Fitting a two-helix minibinder to a thioredoxin domain-containing protein

The site on this thioredoxin domain-containing protein mixes exposed aromatic rings and prolines with charged side chains and open backbone groups. A binder has to cover the greasy parts without stranding polar groups that would otherwise be satisfied by water. Nothing here is measured at the bench: structures and outcomes alike are computed predictions.

Target: MSLIQVGAVAPNFSVKDNNDKPLSLSDFKGKKVLLSWHPIAWTPVCTDQMRALENNWDKFESMNTVALGFSVDPTPCKKVWAVALGLKNLRIPSDFWPHGKVARDYGIFMEEEGMSQRVNIIIDEKGIVQWVKVYPLSELPDINEVIQVLSTM

Starting binder: RKYENENEDFEIMKQIYLLYYYYYYYYEILKKNGYDELADKAKKKYEKMLVLMLMEAAKILLRRR

Predicted structure:
């Protein structure tokens, strides 16, 4: 599967978040959506990536944006991890079952590793992909880069 | 330096995660095909993997303090 391209209609998804609540892309019609992917929970980079989203929640809201922290980790892991990170606003949905289905639809699943790449994807209010950036596994994405892109939309 | 342990932590968590995935996958297949007793055994296995995952996660978090 190839990486999703700018201009594509964002594939819909129906998953559960860290509180076992259903979450679909279509729930966010009229809002920008930041899909922030990481390979696996608990590692230092993944932890700092999710905390950066939480710490900037008010800024995302001011730009009519919802951020979501995606990985293939199962929902029980996401639930405990969200508590450990002190997440108040950020939802961290699970792409565990069917395993990696959403990551595959976006072309970011690593078949040999069994998990997603580290990727930020911005989807506009009409459901169209506007920005995609893939990061090395050991690199923390610069949240200000993402905020700057959102500010120009 | 801030993330110098990232690869090591990734590999540890990945090993436990893959075992969780294998037992969950067998649970789903067994449950779908009506093998409830075997599915329950697989479920107990992946639940044990979740406990191990949380224990390793705690070590990673405490080290960062």

The 65-residue binder begins with a loop, where K2 and Y3 meet the target's D48. Its first helix runs past the target's P44, W42, F96 and W97, and its second lies against C77, W42 and P44. At each step, a script makes one or more swaps in the incumbent, the best design so far, and the variant is compared with it.

1. The first swap is E to R at position 6, in the first helix. The binder's E6 hydrogen-bonds to the target's T43 and V45 backbone, touches V45 and S138, and forms a salt bridge with R118. The swap is worth a look, because it is predicted to impair binding severely. The variant cannot be placed reliably on the target. Arginine probably fails to replace the carboxylate as a hydrogen-bond acceptor, and it brings positive charge toward R118.

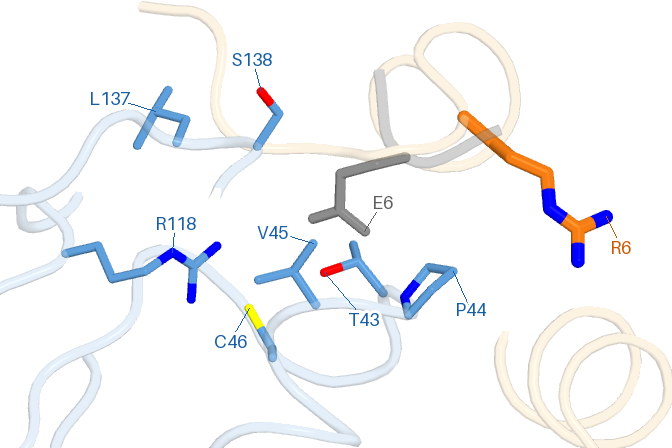
E to R at position 6, overlaid on the earlier pose near target T43, V45 and R118, with the old side chain gray, the new one orange and target residues blue. Here and below, any dashes link polar atoms that lie close in one sampled model; the text goes by what most predictions agree on, which may be fewer bonds.

2. Next is E to P at position 6, replacing the same glutamate that meets the target's T43, V45 and R118. This is likely a large setback, and no dependable binding arrangement emerges. Proline's side chain offers no hydrogen bonds, and its ring may also disturb the local backbone.

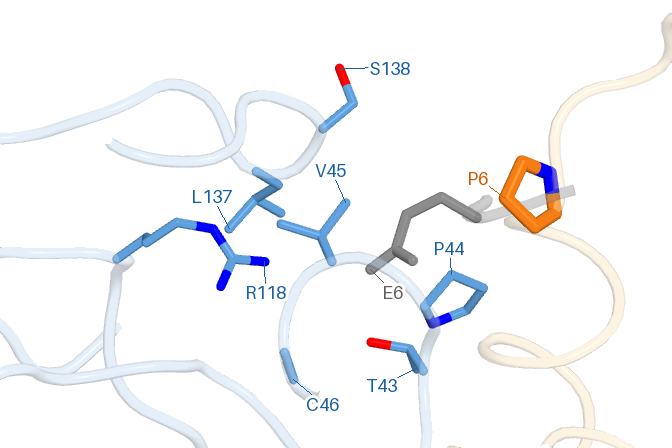
E to P at position 6, overlaid on the earlier pose near target T43, V45 and R118.

3. This step makes Y to E at position 21, in the first helix, where the tyrosine rests against the target's F96 and H99. The model suggests that the swap leaves affinity lower than before. The variant's placement is uncertain, but a charged carboxylate is plausibly a poor substitute for a broad ring on this aromatic patch.

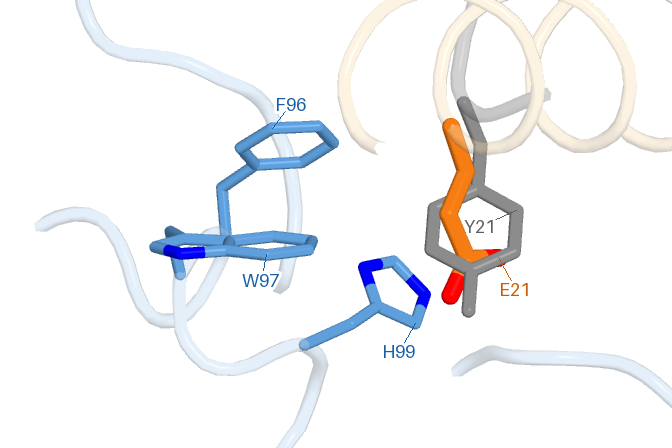
Y to E at position 21, with target F96, W97 and H99.

4. In the opening loop, the swap is Y to F at position 3. The tyrosine touches the target's P44, V45, D48 and L140 and hydrogen-bonds to D48. This small swap deserves a look, because it is predicted to weaken binding greatly. The complex is no longer modelled with confidence. Phenylalanine lacks only the hydroxyl, which suggests that the bond to D48 helps hold the loop in place.

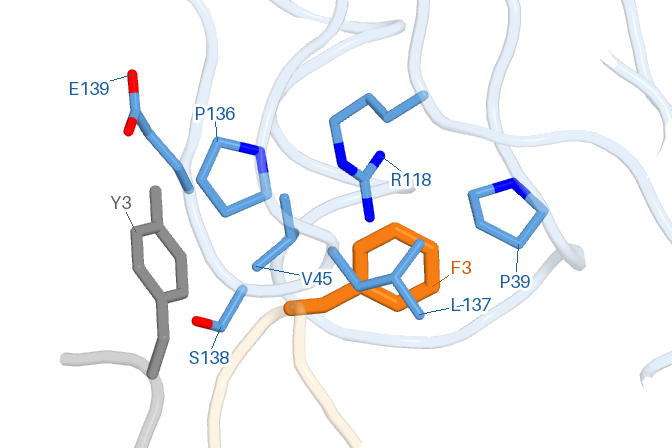
Y to F at position 3, overlaid on the earlier pose near target V45, L137 and S138.

5. Now comes L to H at position 18, in the first helix, where leucine only grazes the target's E113. This is likely a large improvement, and the variant becomes the incumbent. H18 hydrogen-bonds to the backbone of E113, which leucine's side chain cannot do, and that added anchor may explain the gain. Meanwhile, the binder's E6 loses its salt bridge with the target's R118, and the binder's Y17 leaves the target's M115, so neither contact appears indispensable.

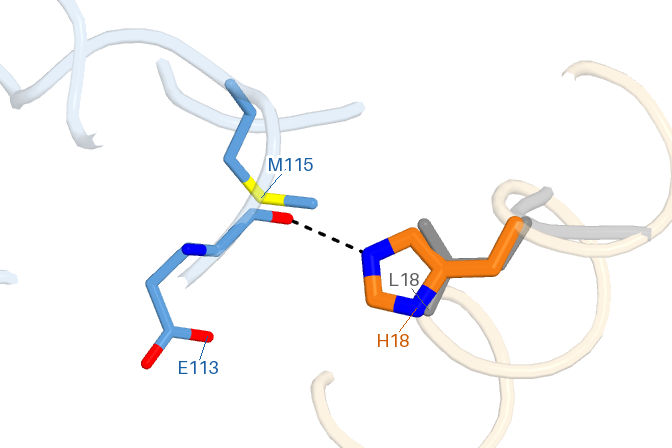
L to H at position 18, with target E113 and M115.

6. Three swaps arrive together in the first helix: M to R at position 13, Y to K at position 21 and Y to D at position 25. The old residues touch the target's W42, its F96 and H99, and its W97, respectively. The model suggests that the set leaves affinity far lower than before, and it finds no trustworthy arrangement. Putting charges against so much aromatic surface may be costly, but this step cannot apportion the blame.

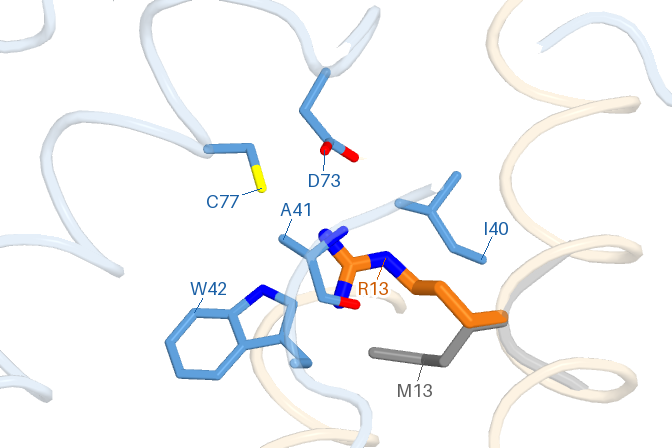
M to R at position 13, overlaid on the earlier pose near target I40, A41 and W42.

7. This step combines F to L at position 10, L to W at position 50 and L to N at position 54. In the first helix, F10 contacts the target's P39, I40 and M115; in the second, L50 meets C77 and L54 meets W42 and V80. The trio merits attention, because it is predicted to impair binding badly. Its position on the target is unresolved. Lost cover at 10, crowding at 50 or polarity at 54 could each contribute.

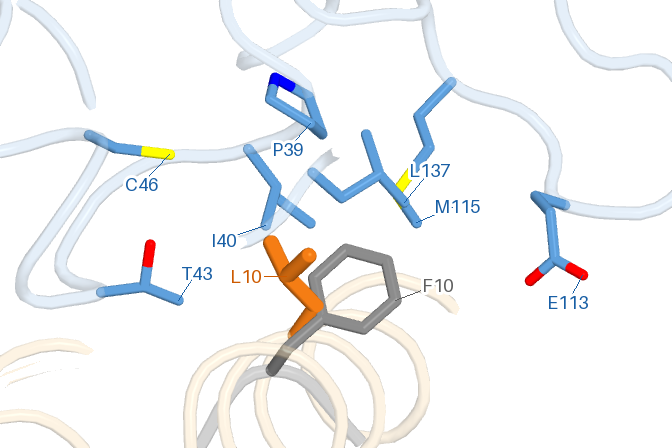
F to L at position 10, with target P39, I40, M115 and L137.

8. Near the end of the second helix, the swap is L to K at position 62, a residue with no lasting contact with the target. This is likely a large setback, and the variant has no well-defined placement. The interface contacts do not explain the result.

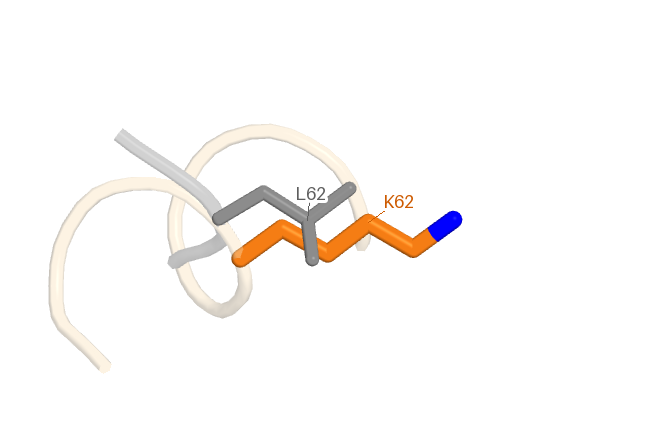
L to K at position 62, with no target residue near enough to draw.

9. Here M to R at position 13 is made alone, replacing the methionine that lies against the target's W42. The model suggests that this leaves affinity far lower than before, again without a credible complex. With the incumbent's neighbouring residues unchanged, the longer, charged side chain may find no comfortable fit beside W42.

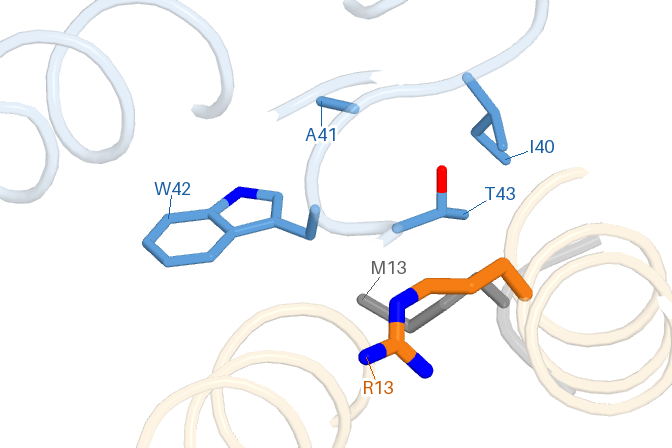
M to R at position 13, with target I40, A41, W42 and T43.

10. The swaps are Y to L at position 17, E to K at position 28 and R to M at position 64. Y17 touches the target's V72 and F96 and hydrogen-bonds to H99, E28 touches W97, and R64 lies on P44 while pairing with D48. The set is worth a look, because predicted binding hardly moves, and the incumbent stays. L17 meets I40 instead, K28 still touches W97, and M64 keeps P44 without the salt bridge. These positions may be tolerant, though opposing effects could be cancelling.

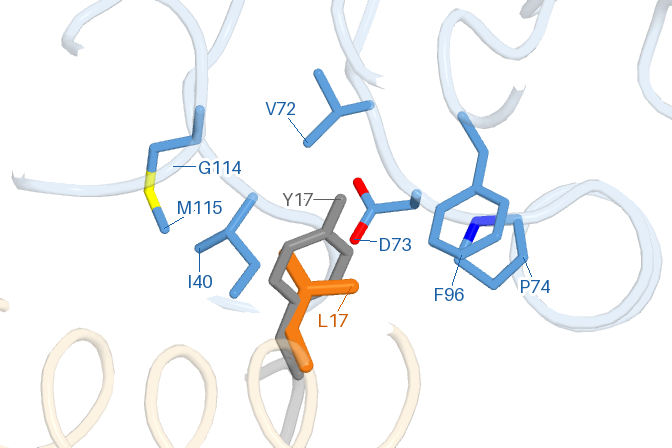
Y to L at position 17, with target I40, V72, F96 and M115.

11. Now Y to L at position 17 is made alone, replacing the ring that meets the target's V72, F96 and H99. This is likely a wash, so it is not kept. Leucine again settles against the target's I40, and that nonpolar contact may offset the lost ring and hydrogen bond.

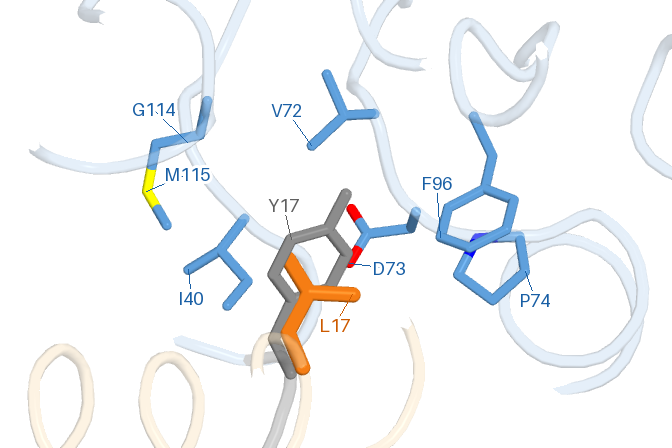
Y to L at position 17 as a single swap, with target I40, V72 and F96.

12. Next is K to M at position 14, in the first helix. The lysine forms a salt bridge with the target's E113 and lies along M115. The model suggests that the swap leaves affinity far lower than before, and the variant cannot be positioned with confidence. Methionine keeps a long, flexible chain, so the missing positive charge is the probable cause.

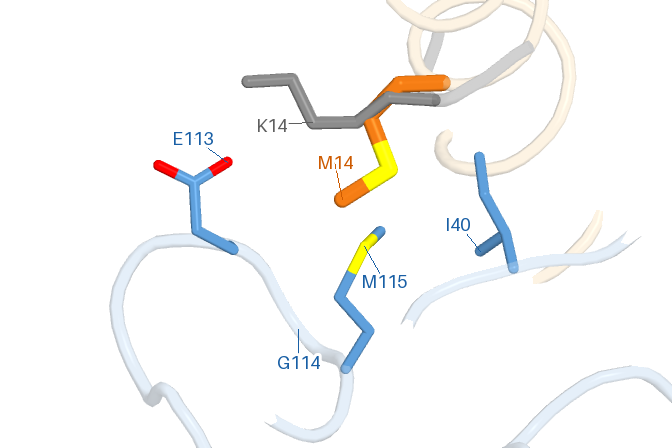
K to M at position 14, overlaid on the earlier pose near target E113 and M115.

13. This step isolates R to M at position 64, where the arginine touches the target's P44 and pairs with D48. The swap is instructive, because it is predicted to leave binding about unchanged, and it is not adopted. M64 touches P44 and T47, while the binder's Y17 gains a hydrogen bond to the target's V72 backbone. This salt bridge seems replaceable, perhaps because it sits at the end of the binder, where water competes for both charges.

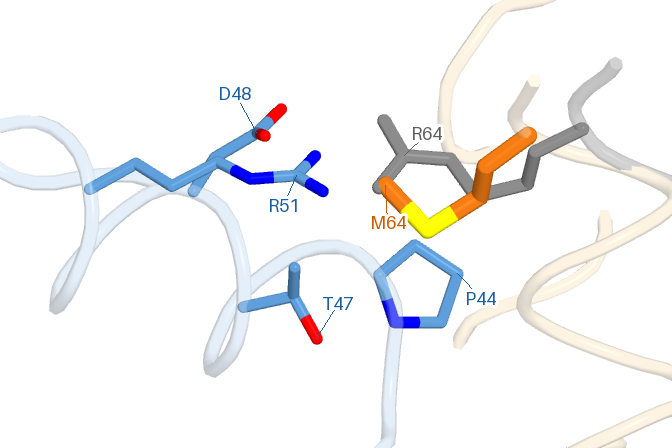
R to M at position 64, with target P44, T47, D48 and R51.

14. This step joins M to R at position 13 with two second-helix swaps, A to G at position 57 and A to L at position 58. M13 and A57 both touch the target's W42, while A58 has no persistent contact. The combination is likely an improvement, and it becomes the incumbent. R13 lies against the target's I40, A41 and W42 and hydrogen-bonds to the A41 backbone. G57 only brushes W42, and L58 now contacts it as the binder's M53 and L54 let go. The binder's E6 also regains its salt bridge with the target's R118. Since arginine alone fared badly, glycine may make room for it while leucine covers the tryptophan, but neither partner is tested separately.

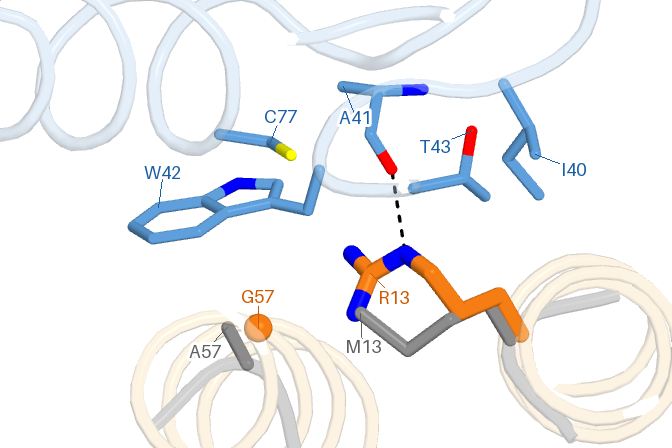
M to R at position 13 and A to G at position 57, with target I40, A41 and W42.

15. The swaps are F to M at position 10, R to Q at position 13 and L to F at position 58. F10 touches the target's I40, M115 and L137, R13 spans I40 to W42 and bonds to the A41 backbone, and L58 meets W42. The model suggests that the set leaves affinity about where it was, so the incumbent stands. M10 touches P39 and L137, Q13 keeps I40 and W42 without the hydrogen bond, and F58 reaches W42, V80 and A84. The wider cover at 58 may balance losses elsewhere.

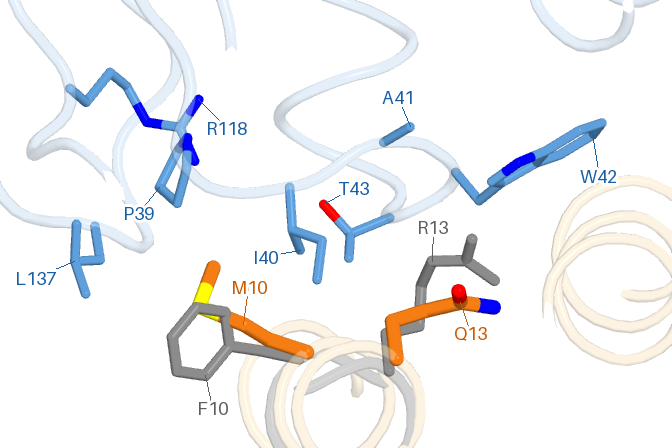
F to M at position 10 and R to Q at position 13, with target P39, I40, W42 and L137.

16. This step makes E to D at position 6, Y to L at position 21 and Y to L at position 25. E6 engages the target's T43, V45, S138 and R118, Y21 touches F96, W97 and H99, and Y25 touches W97. The set is worth a look, because it is predicted to impair binding. D6 only skims the surface, without the hydrogen bonds or salt bridge, while L21 keeps F96 and H99 and L25 keeps W97. Aspartate may be too short, although the lost rings could also contribute.

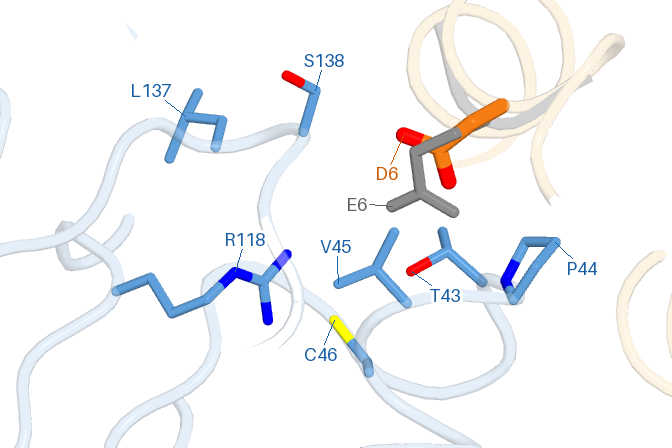
E to D at position 6, with target T43, V45, R118 and S138.

The best design overall comes from step 14 and carries H18, R13, G57 and L58. Its interface is modelled with confidence, and it is predicted to bind far better than the starting design.

Final binder: RKYENENEDFEIRKQIYHLYYYYYYYYEILKKNGYDELADKAKKKYEKMLVLMLMEGLKILLRRR

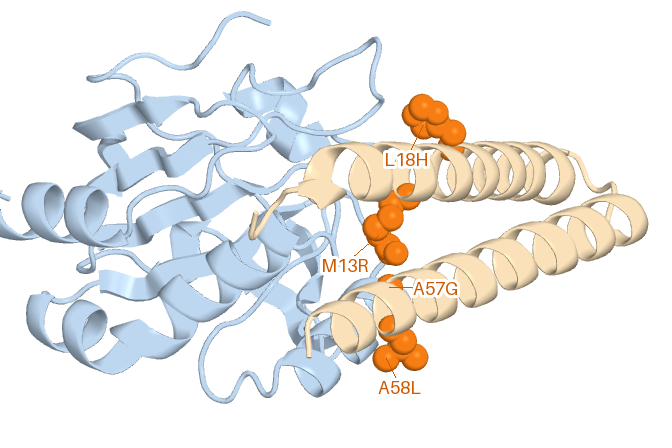
The final complex, with the target pale blue, the binder pale orange and side chains that differ from the start as orange spheres.

For this target, the predictions favor well-placed polar anchors around a nonpolar contact surface. The binder's position 3 wants tyrosine, with its hydroxyl for the target's D48, and position 6 wants glutamate, long enough to reach T43 and the V45 backbone. Position 14 wants a positive charge for the target's E113, and position 18 does well with histidine bonding to that residue's backbone.

Aromatic rings at binder positions 21 and 25 suit the target's patch of F96, W97 and H99, though the evidence at 25 comes only from combined swaps. Around the target's W42, positions 13, 57 and 58 are best treated as a unit, with arginine favored in the company of glycine and a large nonpolar side chain. Positions 17 and 64 accept leucine and methionine with little predicted change.

The predictions argue against removing the anchors at 3, 6 or 14, putting an acid at 21, introducing arginine at 13 on its own, or placing lysine at 62, even though that position makes no steady contact with the target.